The target is a DUF1993 domain-containing protein from Erythrobacteraceae.

Target sequence: MSFSLYEAIVPTMIQILQAGQGWIASAKSCGIAEEELAQTRLIEDMLPFSYQARSMITHSVGAIEGARKGSFSPDLEEAPTDLETMRLALGAAENTMRALSKGEVDSFIDGEMHFTFPAREIDIPFATEDFLLSFSQPNFFFHATTAYGILRMKGVKLGKTAFMGQLRTTLS

Starting nanobody, numbered sequentially along the chain: QVQLVESGGGLVQPGRSLRLSCAASGYPFDFDFMAWYRQAPGKQRELVASIIFGTITKYADSVKGRFTISRDNGKNTVYLQMNSLKPEDTAVYYCNVGFPGYWGQGTQVTVSS

Predicted structure:
Amino acid sequence: MSFSLYEAIVPTMIQILQAGQGWIASAKSCGIAEEELAQTRLIEDMLPFSYQARSMITHSVGAIEGARKGSFSPDLEEAPTDLETMRLALGAAENTMRALSKGEVDSFIDGEMHFTFPAREIDIPFATEDFLLSFSQPNFFFHATTAYGILRMKGVKLGKTAFMGQLRTTLS
Amino acid sequence: QVQLVESGGGLVQPGRSLRLSCAASGYPFDFDFMAWYRQAPGKQRELVASIIFGTITKYADSVKGRFTISRDNGKNTVYLQMNSLKPEDTAVYYCNVGFPGYWGQGTQVTVSS
Repeated sequence: MSFSLYEAIVPTMIQILQAGQGWIASAKSCGIAEEELAQTRLIEDMLPFSYQARSMITHSVGAIEGARKGSFSPDLEEAPTDLETMRLALGAAENTMRALSKGEVDSFIDGEMHFTFPAREIDIPFATEDFLLSFSQPNFFFHATTAYGILRMKGVKLGKTAFMGQLRTTLS
Repeated sequence: QVQLVESGGGLVQPGRSLRLSCAASGYPFDFDFMAWYRQAPGKQRELVASIIFGTITKYADSVKGRFTISRDNGKNTVYLQMNSLKPEDTAVYYCNVGFPGYWGQGTQVTVSS
């Protein structure tokens, strides 16, 4: 069975979206002040936890929607600030990604899509697979790691295995 | 909060060069976009040059080959090198940074003999 674009991006995004729900559950269990966490930044010139966590959805589900319509733009909407809303949003994103067919995702190969921001006259063309692999995937992991790091900095008890989630082994 | 500090404008003779600088502070670099716009008296503001994701550049046709946008790695600073200046380049030049974007106060460039 040949390796495909679907296998290159979808199963691992599902894995990390699912893991992220667990990080949120752990944060809720330790009673973190949610409005304060939502505005917590790793450093002053990086965006806060709420943006970082929501960006996992932007660069997974949002990237697929961009591939379908041929364009992707920055997400300017306010991110959820309460943890349960964020956890449910990550769960919905996981479910959306699980519903993707291999056939549809592989059909994006050799397509064209555009990163756009019309108010700034930005329109940058990509091969669709190169957008997903060189823009979406790195951004997904950057924001996931940053969200996880903010939780660790705030004292949520999370180890490396909580970040990784369910590995896809050949055991048993 | 983002703060933008523009510098490098002035009065120069045609054919000469200027280098504009825009230092941004407090702006996260997650979707880094930096651009220079200009506005001549009585005209609408127009895009001159942009740099996105640190490397992808775009130029207005009127400045291609004469102007170069660049970025200082590590200082959150964008530059506009303006060579072979013409009287029609006379305008207030504005820095625009980030998404949805913050504007600087502008710096005057006057090209006159």

All structures and binding effects described here are computed predictions, not experimental results.

The first step is G26D, at a CDR1 glycine with no stable contact to the target. If this replacement is made, the binder is predicted to bind worse, so the starting design remains the reference. The variant cannot be placed reliably on the target. Repulsion from the nearby target residues E44 and D45 is one possible cause, and loss of glycine's backbone freedom is another.

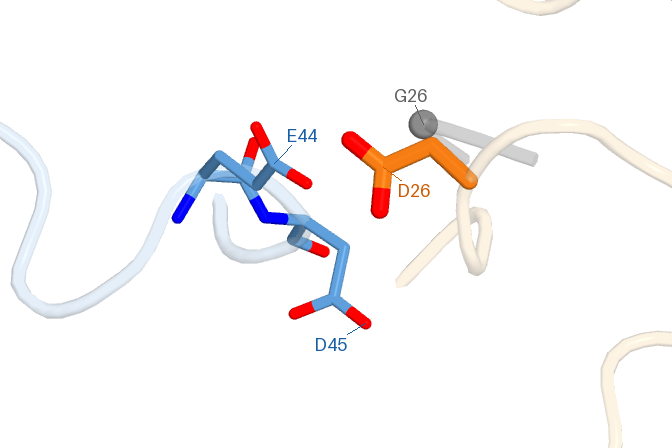
G26D laid onto the earlier pose near target E44 and D45, with the old side chain gray, the new one orange and target residues blue. Here and below, any dashes link polar atoms that lie close in one sampled model; the text goes by what most predictions agree on, which may be fewer bonds.

Next comes F99I in CDR3, where the phenylalanine lies against target P74, F115, F117 and I122. Predicted engagement of the target intensifies, and the variant becomes the reference. I99 keeps target P74 and F117 and adds L76, while binder F33 trades target R120 for F115. A compact, branched side chain seems to fit this hydrophobic patch better than the ring.

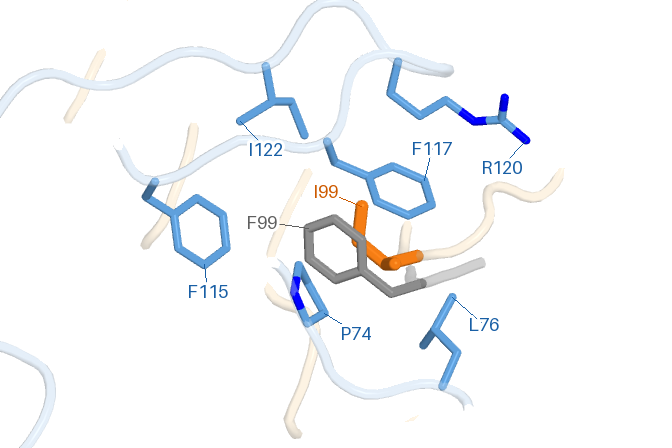
F99I among target P74, L76, F115, F117 and I122.

D30I/I99R alters that isoleucine along with a CDR1 aspartate that grazes target L47, Y51, Q52, F142 and H143. Versus the reference, this variant is expected to be a far weaker binder. No dependable binding pose emerges. Arginine probably suits the nonpolar surface of target P74, L76 and F117 poorly, though either replacement could be responsible.

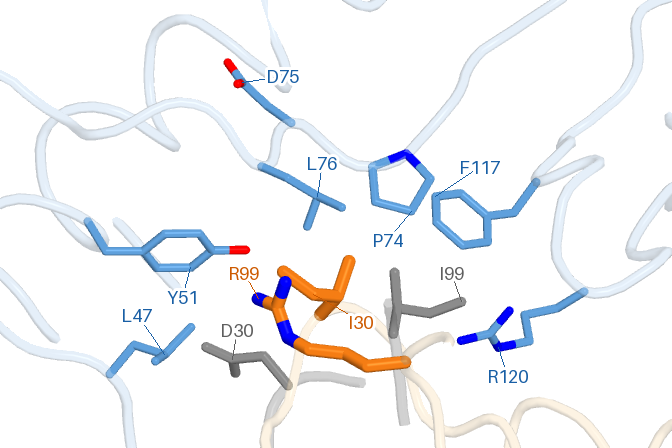
D30I/I99R laid onto the earlier pose, with target L47, Y51, P74, L76 and F117.

Y27F/F31R changes two aromatic residues in CDR1. Y27 brushes target D45, and F31 rests on target L47, Y51 and L76. With this pair, the modelled binder grips the target far worse. Its placement is uncertain, so contacts offer no explanation. Putting a charge where a hydrophobic ring sat is a likelier cause than removing a hydroxyl.

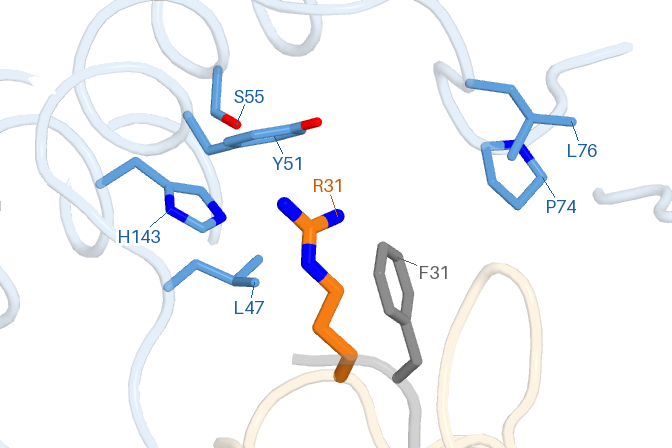
F31R with target L47, Y51, P74 and L76.

D30A/F31Y revisits the loosely held D30 and the same F31 ring. If both replacements are made, the binder is predicted to bind about equally well, and the reference stands. A30 only skims target L47 and Y51, while Y31 settles against target P74, F115 and F135. Tyrosine may be tolerated because it preserves aromatic packing, and the aspartate appears to contribute little.

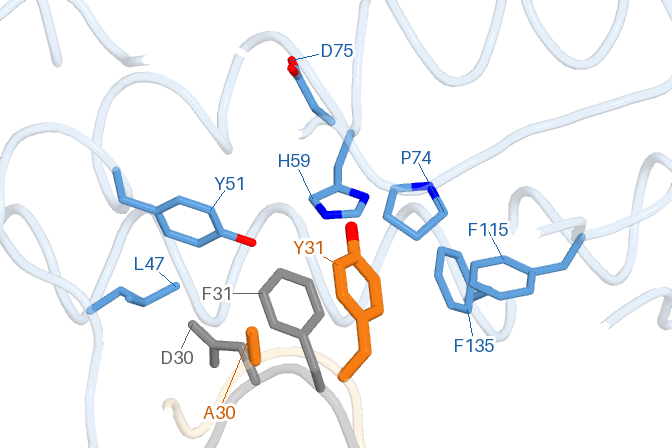
D30A/F31Y with target L47, Y51, P74, F115 and F135.

In I52M/G101D, the CDR2 isoleucine starts out against target I122 and I124, and the CDR3 glycine makes a backbone hydrogen bond to target R120. Computed engagement wanes. D101 forms a salt bridge with that arginine, but M52 leaves both isoleucines for target F115, which binder F33 no longer touches. The lost packing may outweigh the new charge pair, so a salt bridge is no guarantee of improvement.

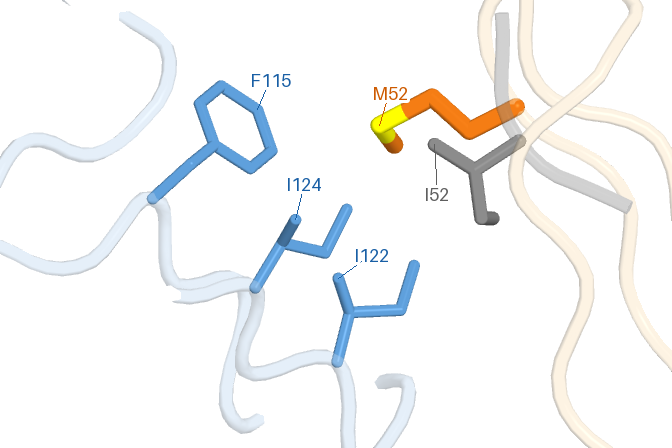
I52M with target F115, I122 and I124.

The next step is F29D/M34F in CDR1. F29 touches target D45, M46 and F142 and shares a backbone hydrogen bond with D45, whereas M34 has no lasting contact. The variant is expected to be about as good a binder as the reference, and is not kept. D29 retains the backbone bond but sits close to the like charge of target D45. F34 grazes target R120, and binder D30 gains a hydrogen bond to target H143. The ring at position 29 may be dispensable, or gains may offset losses.

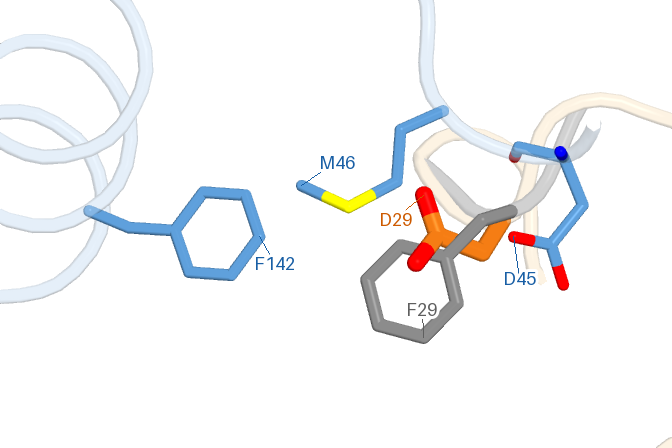
F29D with target D45, M46 and F142.

D30N/F53L neutralizes the lightly engaged D30 and replaces a CDR2 ring that lies on target F115 and F135. With these replacements, the predicted grip is far worse. The variant finds no convincing pose. Because position 30 has already lost its charge without evident cost in D30A/F31Y, suspicion falls on the lost aromatic packing of F53, although that change is not tested alone.

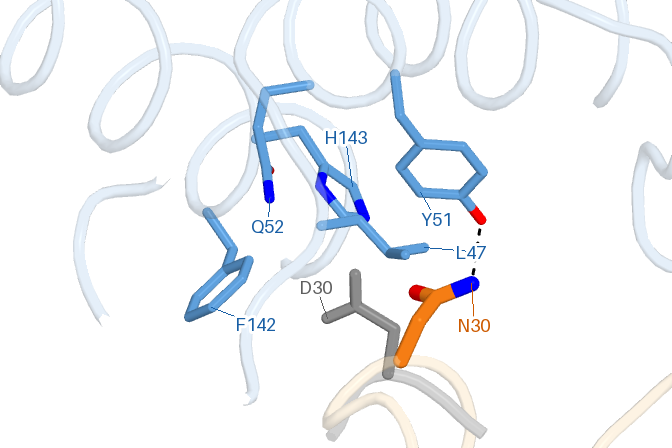
D30N with target L47, Y51, Q52, F142 and H143.

D30E adds one methylene to the aspartate, which only just reaches target L47, Y51, Q52, F142 and H143. If it is made, the binder is predicted to bind better, and E30 joins I99 in the reference. The glutamate lies against target M46 and L47 and hydrogen bonds to target Q52 and the L47 backbone. The charge is unchanged, so the gain probably comes from reach.

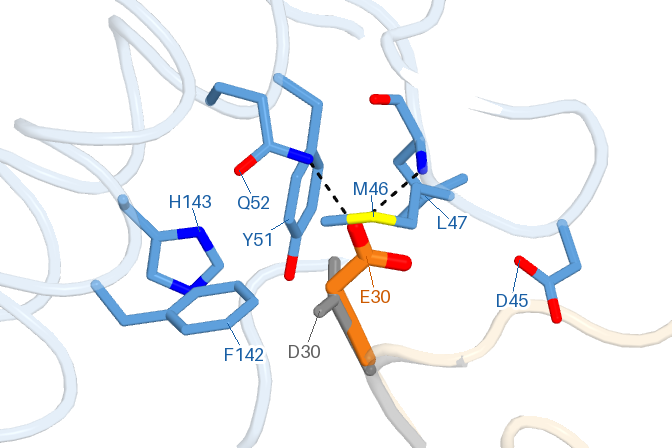
D30E with target M46, L47, Y51, Q52 and H143.

Y27L/F33L puts leucine at two CDR1 positions, where Y27 grazes target D45 and F33 leans on target I122. Modelled engagement wanes. L27 still grazes the aspartate, and L33 touches target R120 and I122. Elsewhere, binder F31 loses target L76 and binder I52 loses target I124, suggesting that one or both rings help position neighbouring side chains.

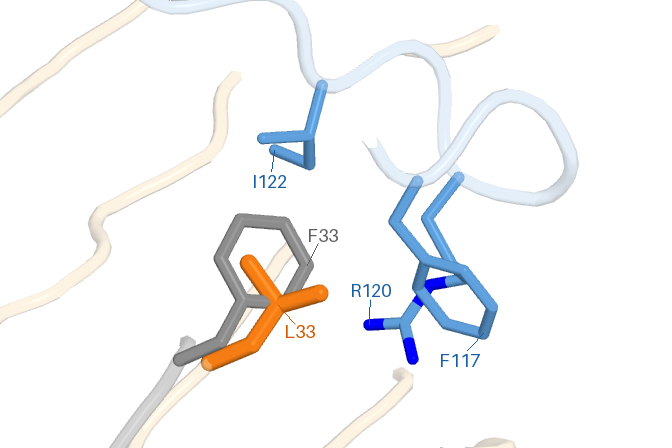
F33L with target F117, R120 and I122.

N96R/V97A acts at the start of CDR3. N96 hydrogen bonds to target R120 and rests against it, while V97 has only a glancing contact there. Versus the reference, the variant is predicted to be the weaker binder. R96 instead forms a salt bridge with target E121, A97 makes no steady contact, and binder G98 loses its backbone bond to target R120. The new interactions apparently fail to repay the loss of hydrogen bonds around that arginine.

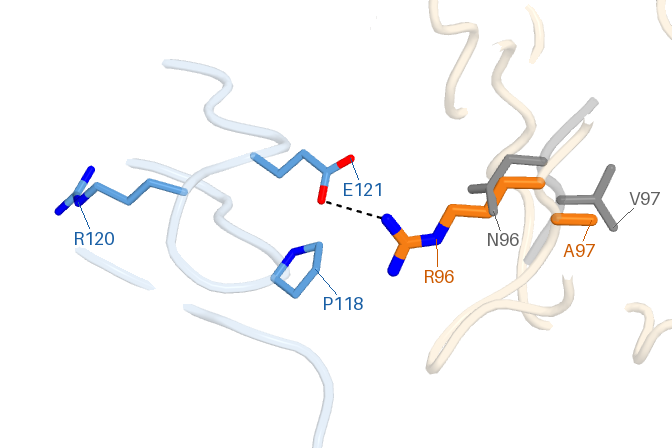
N96R/V97A with target P118, R120 and E121.

I52V/I56W returns to CDR2, where I52 touches target I122 and I124, and I56 touches only the latter. With this pair, the modelled binder grips the target better, and both replacements enter the reference. V52 keeps both partners, while W56 extends across target I122, D123 and I124. The broad indole plausibly covers more of this strand, with valine preserving the branched shape that methionine lacks. Their separate contributions are unknown.

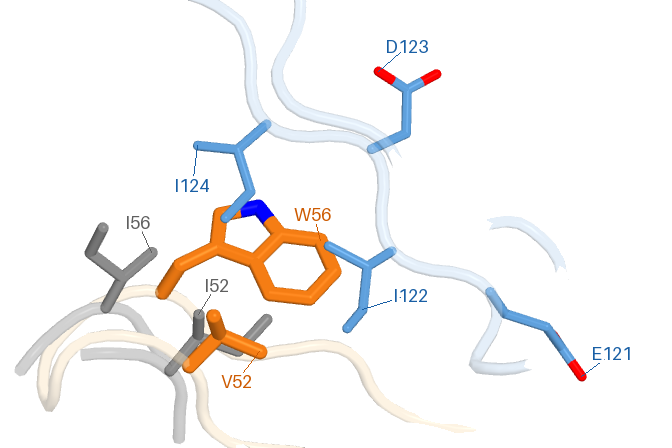
I52V/I56W with target I122, D123 and I124.

F29S/F33H makes two CDR1 positions polar. F29 contacts target D45, M46 and F142, and F33 now lies on target P74, F115 and I122. Predicted engagement intensifies, making this variant the reference. S29 merely brushes target D45 and L47, and H33 rests on target R120 and I122. Binder E30 leaves target M46 and L47 and gains hydrogen bonds to target Y51, H59 and H143. The benefit may therefore be indirect, arising from a neighbour that finds better partners.

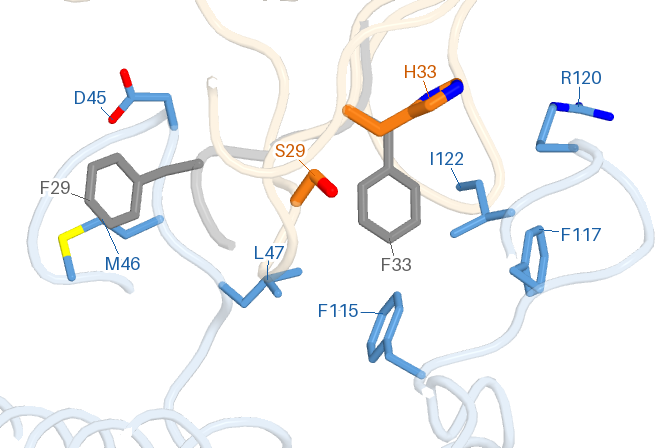
F29S/F33H with target D45, M46, L47, F115, R120 and I122.

E30L replaces the carboxylate bonded to target Y51, H59 and H143 with a nonpolar group. The variant is expected to be a weaker binder than the reference. L30 still touches target Y51 but cannot make those hydrogen bonds, and binder F31 loses target H59 and F135. This single replacement supports the inference that the site favors a hydrogen bond acceptor over hydrophobic bulk.

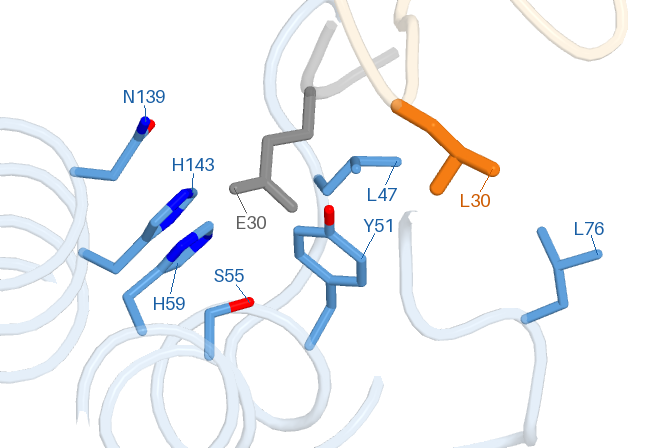
E30L with target Y51, H59 and H143.

In F31P/K58I, the CDR1 ring being replaced sits against target H59, P74, F115 and F135, and the CDR2 lysine lies along target E121. With both changes, the computed grip is far worse. No reliable pose is found. Proline removes the aromatic surface and constrains the loop backbone, which could explain the result, though losing the lysine may also matter.

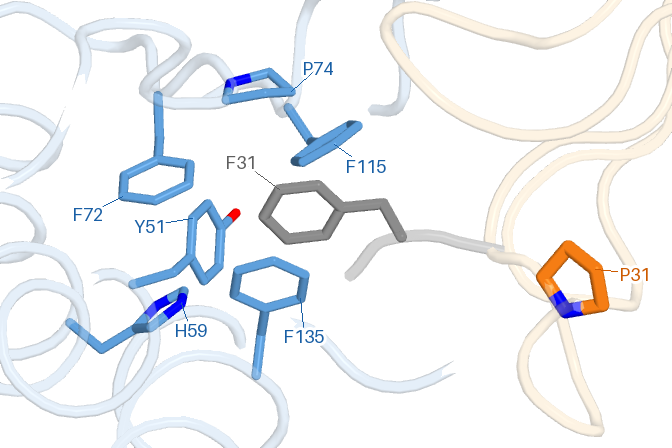
F31P laid onto the earlier pose, with target H59, P74, F115 and F135.

G26S/F31M replaces the same ring together with G26, which now grazes target E44 and D45. If these replacements are made, the binder is predicted to bind far worse. S26 gains a hydrogen bond to target D45, but M31 touches only target F115 and I122, and binder E30 loses its bonds to target Y51, H59 and H143. A flexible hydrophobic chain seems a poor substitute for a ring that may also hold E30 in place. A cost from losing the glycine cannot be excluded.

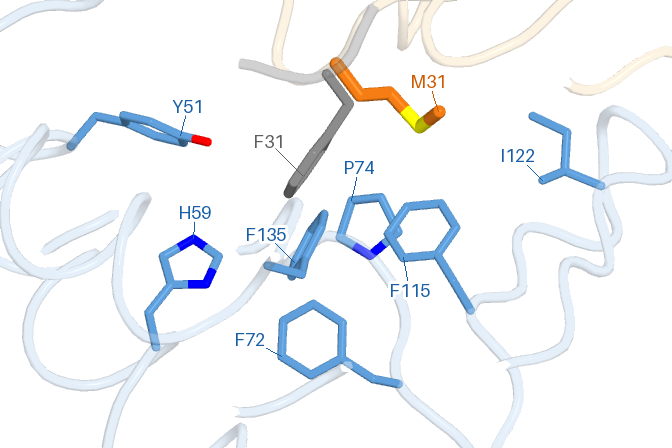
F31M with target Y51, H59, P74, F115, I122 and F135.

The best design overall is F29S/D30E/F33H/I52V/I56W/F99I. It is predicted to bind far better than the starting nanobody, and its interface is modelled with confidence.

Final sequence: QVQLVESGGGLVQPGRSLRLSCAASGYPSEFDHMAWYRQAPGKQRELVASIVFGTWTKYADSVKGRFTISRDNGKNTVYLQMNSLKPEDTAVYYCNVGIPGYWGQGTQVTVSS

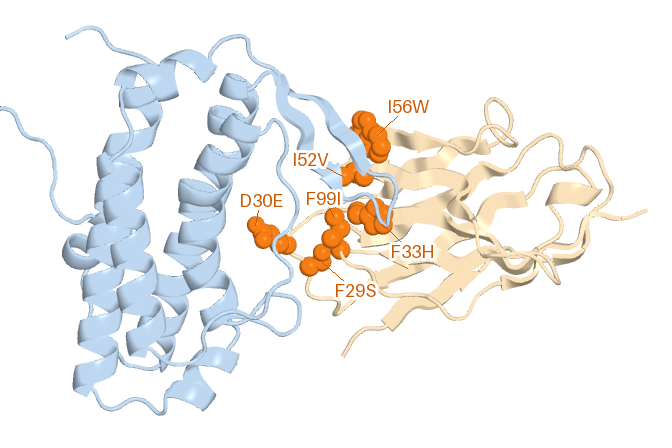
The whole final complex, with the target pale blue, the binder pale orange and side chains that differ from the start as orange spheres.

The predictions favor a hydrophobic core with well-placed hydrogen bonds beside it. Aromatic rings at binder positions 31 and 53 cover target F115 and F135, and a compact isoleucine at 99 meets target P74, F115 and F117. A small branched residue at binder position 52, paired with tryptophan at 56, suits the target strand from I122 to I124.

On the polar side, they favor glutamate at binder position 30, which reaches target Y51, H59 and H143 when accompanied by S29 and H33. Binder N96 and the backbone of P100 hold target R120. The changes to avoid, several inferred only from paired replacements, are removing the rings at 31 or 53, placing arginine at 31, 96 or 99, putting aspartate at 26, and making the glutamate at 30 nonpolar. A new salt bridge appears to be a poor trade when it comes with the loss of established packing or hydrogen bonds.